Client: My target is a Bacillota protein with a ribosomal protein eL8/eL30/eS12/Gadd45 domain: MGLARKAGRLKVGAAACRQALARGEARLVVLACDGSDRTQRTFQELAARAGVPVLCPAGKKQLGHRLGCDEVAVTVITDPSLARAVRQTAPGAGASKTRG

My starting minibinder has 84 residues: SSEEPTILGVEAVKDEDGNTYLAIAFRLGNDVYKAALEYNKDGFRFVSIEPVEGAKNEEEAKKFLDKIAKDPEALADAILAPLA

In silico complex, binder last:
């Protein structure tokens, strides 16, 4: 059960993911493609409000298997370890156009 | 080389116009790169890469980013692998 021990890097499940998005901790939302329409709409809206991209890769079983769980409908990347490396902006987010 | 790239982390980034990007840091061999994937209704699109440490494999790094940007399952697999 590595997911609970990796809680500083990843949140799993609707309640934990909502909290992460509301608290500004979310970096990426990963939604199962076969989750309920309500879950899909809820997290698309929450992610949009928070300015966080959404990735819909595969179904709940595949996502769960990746995370050491049976099924996972939604998970959120919260790991801040990248922030220092990524804030340097040569990518399109900051300076990709060059002259700004 | 034969080593798979390892995603070190991701960040959500907005520009001044409100466009959202997924910023990715990853290792390929002994090199570290950071890159941006543009995010919109159609998904992700690779738009830029910059070496952070080393730069010997930049062309291979671009191929990796282009592939995972076009394949949501591959992108998720790559991002989640080091966290699982």
């Amino acid at each position: 059960m590595g997911l609970a021990r990796k809680a500083g890097r990843l949140k799993v499940g609707a309640a934990a993911c909502r909290q992460a998005l509301a608290r500004g901790e979310a970096r990426l939302v990963v939604l199962a493609c076969d989750g309920s329409d309500r879950t899909q709409r809820t997290f698309q809206e929450l992610a949009a409000r928070a300015g966080v991209p959404v990735l819909c890769p595969a179904g709940k079983k595949q996502l769960g298997h990746r995370l050491g769980c049976d099924e996972v409908a939604v998970t959120v990347i919260t790991d801040p370890s990248l922030a220092r490396a990524v804030r340097q902006t040569a990518p399109g987010a900051g300076a990709s156009k060059t002259r700004g | 080389s034969s080593e798979e790239p390892t995603i070190l982390g991701v960040e959500a980034v907005k520009d001044e116009d409100g466009n959202t990007y997924l910023a990715i840091a990853f290792r390929l061999g002994n090199d570290v790169y950071k890159a941006a994937l543009e995010y919109n209704k159609d998904g992700f699109r690779f738009v830029s890469i910059e070496p952070v440490e080393g730069a010997k494999n930049e062309e291979e790094a671009k191929k990796f980013l282009d592939k995972i940007a076009k394949d949501p399952e591959a992108l998720a697999d790559a991002i989640l692998a080091p966290l699982a």

Where do they meet?

Consultant: The binder's sheet and second helix cover a hydrophobic patch including target Leu28, Pro53, Leu55, Ile77 and Val86, bordered by target Arg9, Arg27 and Arg66. All structures and outcomes here are computed, not measured.

Client: Binder Leu83, in helix 2, rests against target Arg9 and Ile77. Does Leu83Arg retain, exceed or fall short of the starting design's binding?

Consultant: It is predicted to fall far short, and no reliable pose emerges. A positive charge probably suits neither the target's arginine nor its hydrophobic isoleucine.

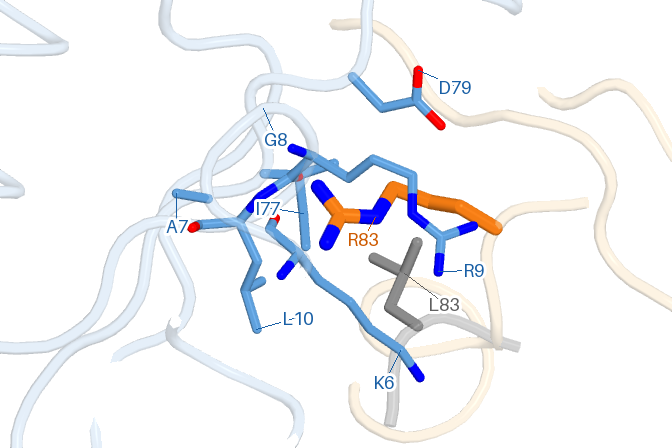
Leu83Arg overlaid on the earlier pose, with the old side chain gray, the new one orange, and target residues including Arg9 and Ile77 blue. The close-ups each come from a single predicted structure, whose polar contacts are dashed; some don't hold up in repeat predictions, and the text doesn't count them.

Client: Binder Val10, in strand 1, touches target Ile77. Binder Tyr39, in strand 3, touches target Pro53 and Val54, hydrogen-bonding to the latter's backbone. If we make Val10Met/Tyr39Met, do we lose affinity?

Consultant: Yes, predicted affinity falls sharply, with no convincing placement. Methionine cannot replace the tyrosine's hydroxyl, though either mutation could be responsible.

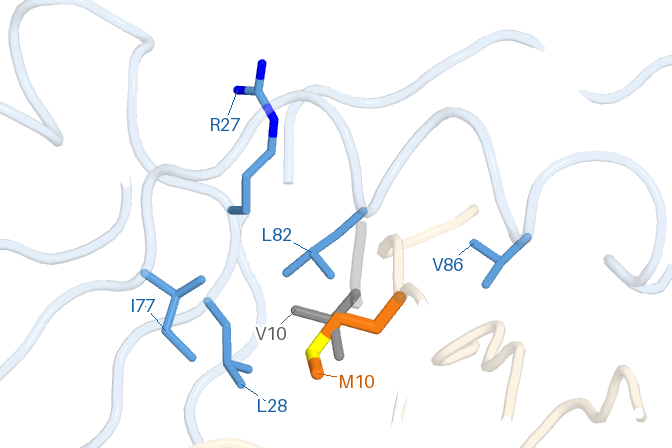
Val10Met with target Leu28, Ile77 and Leu82.

Client: Binder Ala76, in helix 2, touches target Leu55 and Pro57. What happens to binding with Ala76Leu?

Consultant: Predicted binding improves, and this becomes the working design. The leucine keeps target Pro57 and reaches Val30 and Arg66, probably filling hydrophobic space that alanine leaves open. The pose shifts, bringing binder Pro72 onto target Leu55 and taking binder Leu83 off target Ile77.

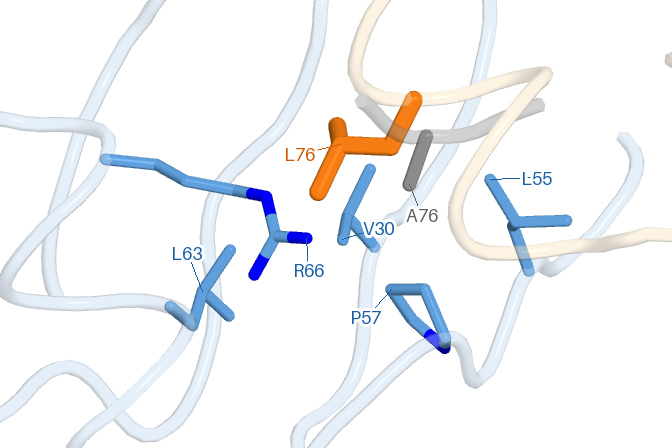
Ala76Leu with target Val30, Pro57 and Arg66.

Client: Binder Ala12, in strand 1, touches target Arg27 and Val52, while binder Thr20, in strand 2, touches target Pro53. How does Ala12Ser/Thr20Val compare with the working design?

Consultant: Its predicted binding falls short. The serine only grazes target Pro53, the valine finds no lasting partner, and binder Leu22 and Tyr39 leave that proline too. The lost packing may explain the drop.

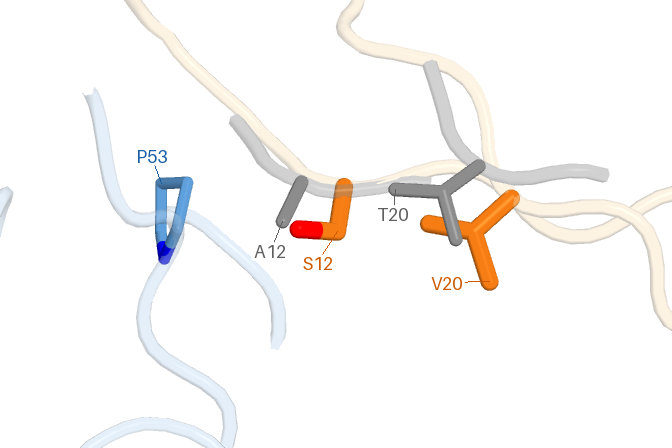
Ala12Ser/Thr20Val with target Pro53, the old binder overlaid on the new pose.

Client: Binder Val10 now just brushes target Arg27, Ile77, Asp79 and Leu82. Does Val10Ile cost affinity?

Consultant: Yes, modelled affinity falls. Isoleucine reaches target Leu28 and Pro53, but the binder shifts and its Ala12 and Thr20 lose their packing. The extra bulk seems to displace the sheet.

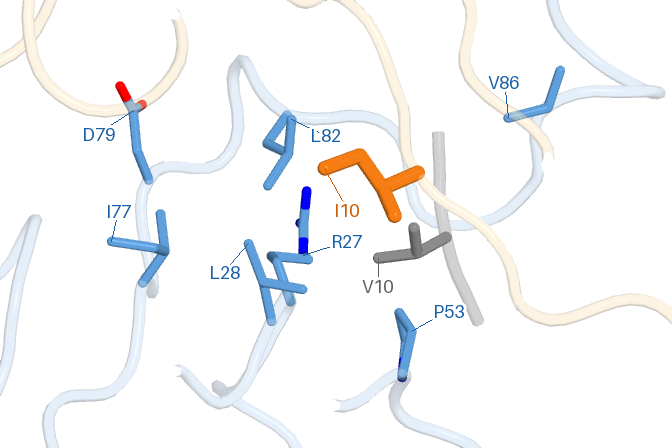
Val10Ile with target Leu28 and Pro53.

Client: Binder Glu53, in strand 4, lies against target Pro91. What happens with Glu53Lys?

Consultant: Binding is expected to deteriorate greatly. Lysine holds no stable contact, and binder Ala12 slides from target Arg27 and Val52 to Pro53. Added positive charge may be unwelcome at this arginine-rich site.

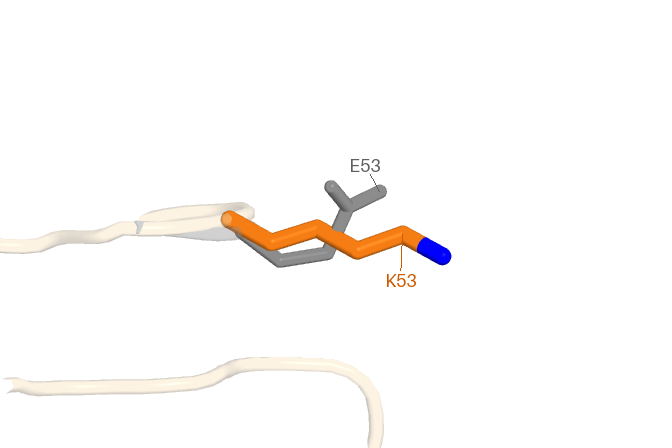
Glu53Lys, with no target residue close enough to draw.

Client: In helix 2, binder Leu75 touches target Leu55, and binder Pro82 skims target Arg5 and Arg9. Does Leu75Asp/Pro82Asp retain the working design's binding?

Consultant: It falls far short in the prediction, without a dependable pose. Burying aspartate against target Leu55 is a plausible cost, but the two mutations aren't separated.

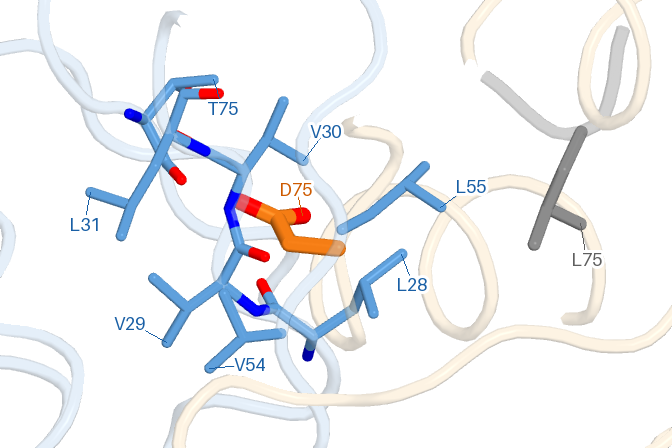
Leu75Asp overlaid on the earlier pose, with target Val30 and Leu55.

Client: Binder Leu83 still rests on target Arg9. If we make Leu83Tyr, do we lose affinity?

Consultant: Yes, predicted affinity falls steeply. Tyrosine touches target Arg9, Ile77, Asp79 and Leu82, yet binder Ala12 and Leu22 are drawn away from their partners. The ring may be too large to fit without moving the whole binder.

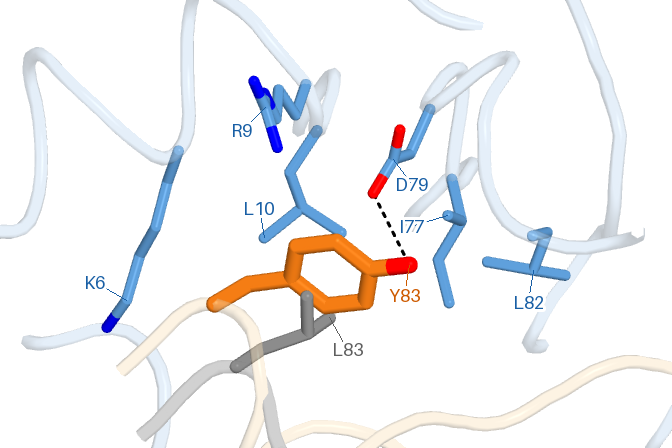
Leu83Tyr with target Arg9, Ile77, Asp79 and Leu82.

Client: Binder Gly9, in strand 1, scarcely reaches target Leu82. What does Gly9Tyr do to binding?

Consultant: Computed binding deteriorates badly. Tyrosine meets target Ala83 and Val86, while packing is lost along target Val52, Pro53 and Val54. A large side chain here probably levers the sheet out of position.

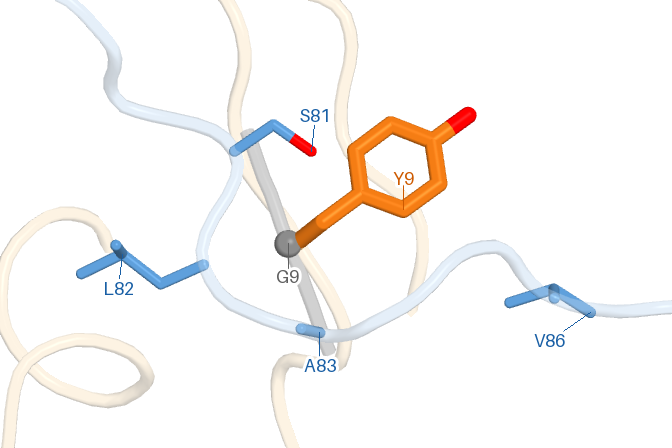
Gly9Tyr with target Leu82, Ala83 and Val86.

Client: Binder Leu8, in strand 1, touches target Thr89, and binder Leu80, in helix 2, touches target Arg66 and Leu67. Where does Leu8Phe/Leu80Ala stand against the working design?

Consultant: Far below it in predicted binding, with no trustworthy pose. Alanine may remove useful helix packing, phenylalanine may crowd the strand, or both.

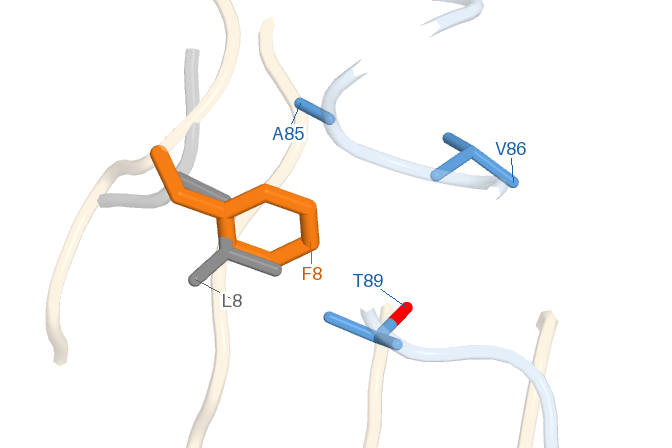
Leu8Phe overlaid on the earlier pose, with target Ala85, Val86 and Thr89.

Client: Binder Glu11, in strand 1, now lies against target Leu82. Do we lose affinity with Glu11Lys?

Consultant: Yes, a large loss is predicted. Lysine keeps that contact, but binder Leu22 and Phe44 come off target Pro53. Repulsion from target Arg27 and Arg87 could drive the shift.

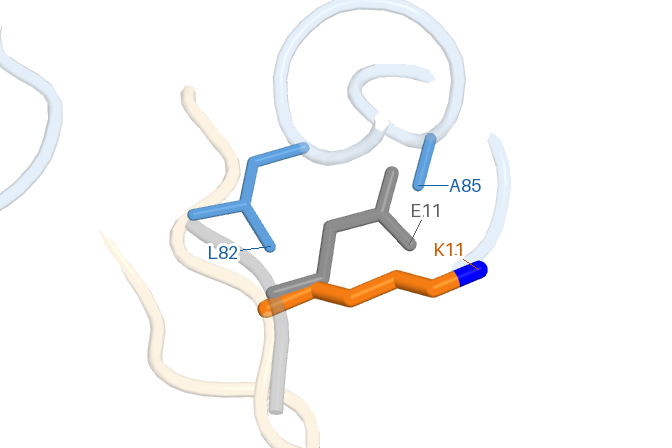
Glu11Lys with target Leu82 and Ala85.

Client: Binder Leu75 sits on target Leu55. What happens when the binder carries Leu75Val?

Consultant: Predicted binding deteriorates. Valine touches target Pro57 instead, and binder Ala12 and Thr20 lose their packing as the pose moves. Leucine's longer hydrophobic reach appears to matter.

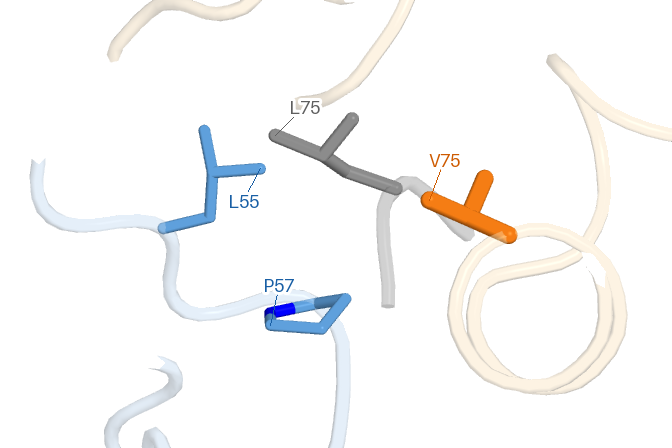
Leu75Val with target Leu55 and Pro57.

Client: Binder Val32, in strand 3, grazes target Thr89. Does Val32Lys match, exceed or trail the working design?

Consultant: It trails far behind in modelled binding. Lysine grazes the same threonine, while binder Ile79 loses target Ile77 and binder Leu80 loses target Leu67. The local contacts don't explain so large a drop.

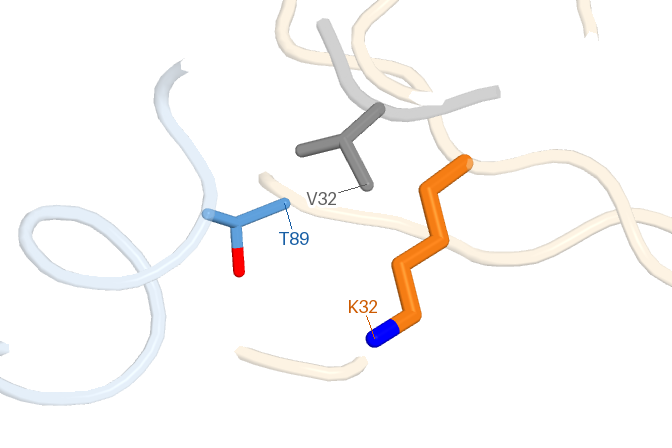
Val32Lys with target Thr89.

Client: Binder Ala12 nestles against target Arg27 and Val52. If we make Ala12Met, does affinity drop?

Consultant: Yes, it is predicted to fall. Methionine takes up target Pro53, while binder Thr20, Tyr39 and Phe44 lose it. New backbone hydrogen bonds to target Ala83 apparently don't compensate, suggesting that alanine fits better.

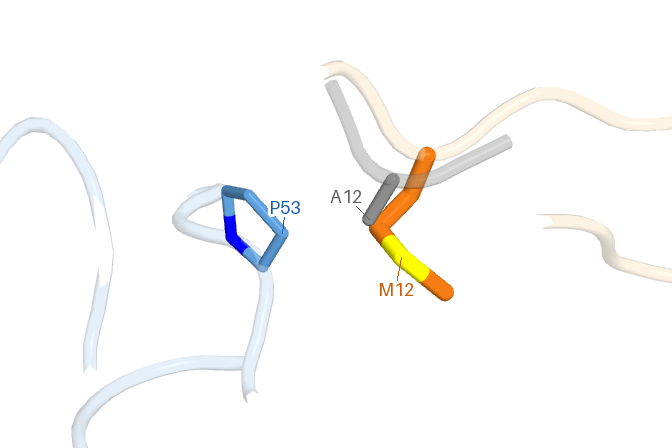
Ala12Met with target Pro53.

Client: Binder Tyr39 touches target Pro53 and Val54, and binder Leu83 touches target Arg9. What happens with Tyr39His/Leu83His?

Consultant: Predicted binding deteriorates severely, in a different pose. Binder His39 moves to target Leu55 and Cys56, hydrogen-bonding to the cysteine's backbone, and binder His83 only skims target Leu82. The more polar rings may anchor the original pose poorly.

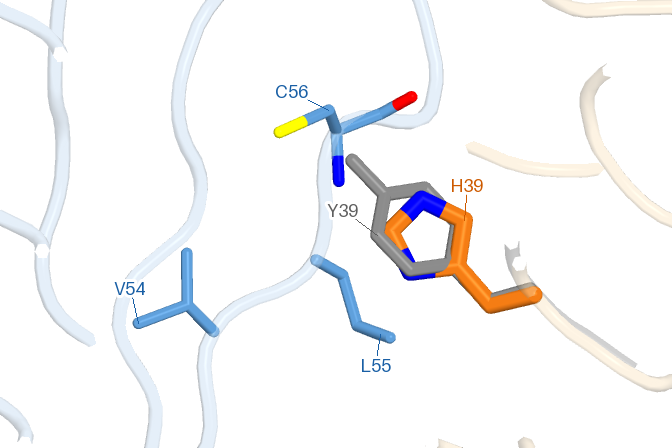
Tyr39His with target Val54, Leu55 and Cys56.

Client: Binder Val10 lightly touches target Arg27, Ile77, Asp79 and Leu82. The binder's own Arg27, in strand 2, brushes target Thr89. Does Val10Ile/Arg27Ile retain binding?

Consultant: It is predicted to fall far short. Binder Ile10 grazes target Leu82 and Val86, and binder Ile27 has no consistent partner. Val10Ile alone costs less, so Arg27Ile probably adds harm, though the contacts don't show how.

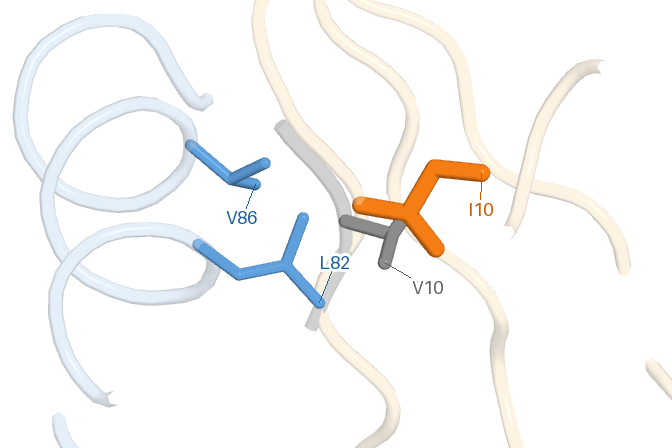
Val10Ile with target Leu82 and Val86.

Client: Binder Glu11 rests on target Leu82, and binder Pro82 skims target Arg5 and Arg9. If we make Glu11Asp/Pro82Ala, do we lose affinity?

Consultant: No, predicted affinity rises greatly, and both mutations join the working design. Binder Asp11 forms salt bridges with target Arg27 and Arg87 and touches Ala83 and Val86. Binder Val10 gains backbone-to-backbone hydrogen bonds with target Leu82 and Ala83, while binder Ala82 merely brushes target Leu82. The shorter acid may let strand 1 settle closer, but removing proline could also help the helix, so neither earns the credit alone.

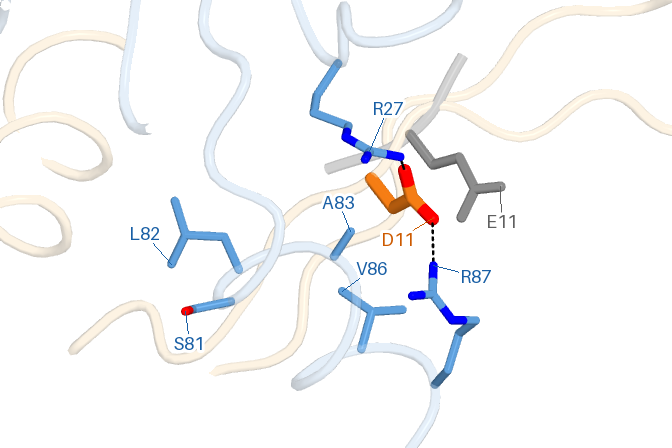
Glu11Asp with target Arg27, Ala83, Val86 and Arg87.

Client: Which design is best overall?

Consultant: Glu11Asp/Ala76Leu/Pro82Ala, which has a confidently modelled interface and far better predicted binding than the start: SSEEPTILGVDAVKDEDGNTYLAIAFRLGNDVYKAALEYNKDGFRFVSIEPVEGAKNEEEAKKFLDKIAKDPEALLDAILAALA

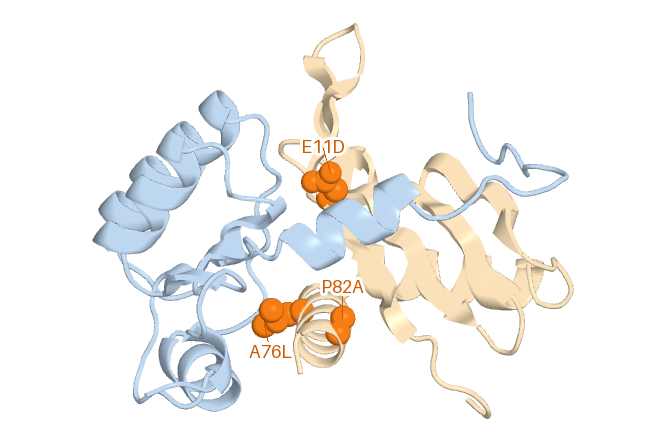
The final complex, with the target pale blue, the binder pale orange and the mutated side chains as orange spheres.

Client: So what does this target want from a binder?

Consultant: The predictions favor a hydrophobic center with acids at its rim. On helix 2, binder Leu75, Leu76, Ile79 and Leu80 cover target Leu55, Val30, Ile77 and Leu67 respectively, and binder Leu83 rests on target Arg9. On the sheet, the binder's small Ala12, its Thr20 and Leu22, and its aromatic Tyr39 and Phe44 hold the target stretch from Val52 to Leu55, while binder Val10 supplies backbone hydrogen bonds. At the rim, binder Asp11 pairs with target Arg27 and Arg87, and binder Glu73 and Asp77 with target Arg66.

They disfavor positive charge at binder positions 11, 32, 53 and 83, extra bulk at 9, 10, 12 and 83, and a shorter side chain at 75. Be wary of new local contacts that come at the expense of the sheet's packing around target Pro53.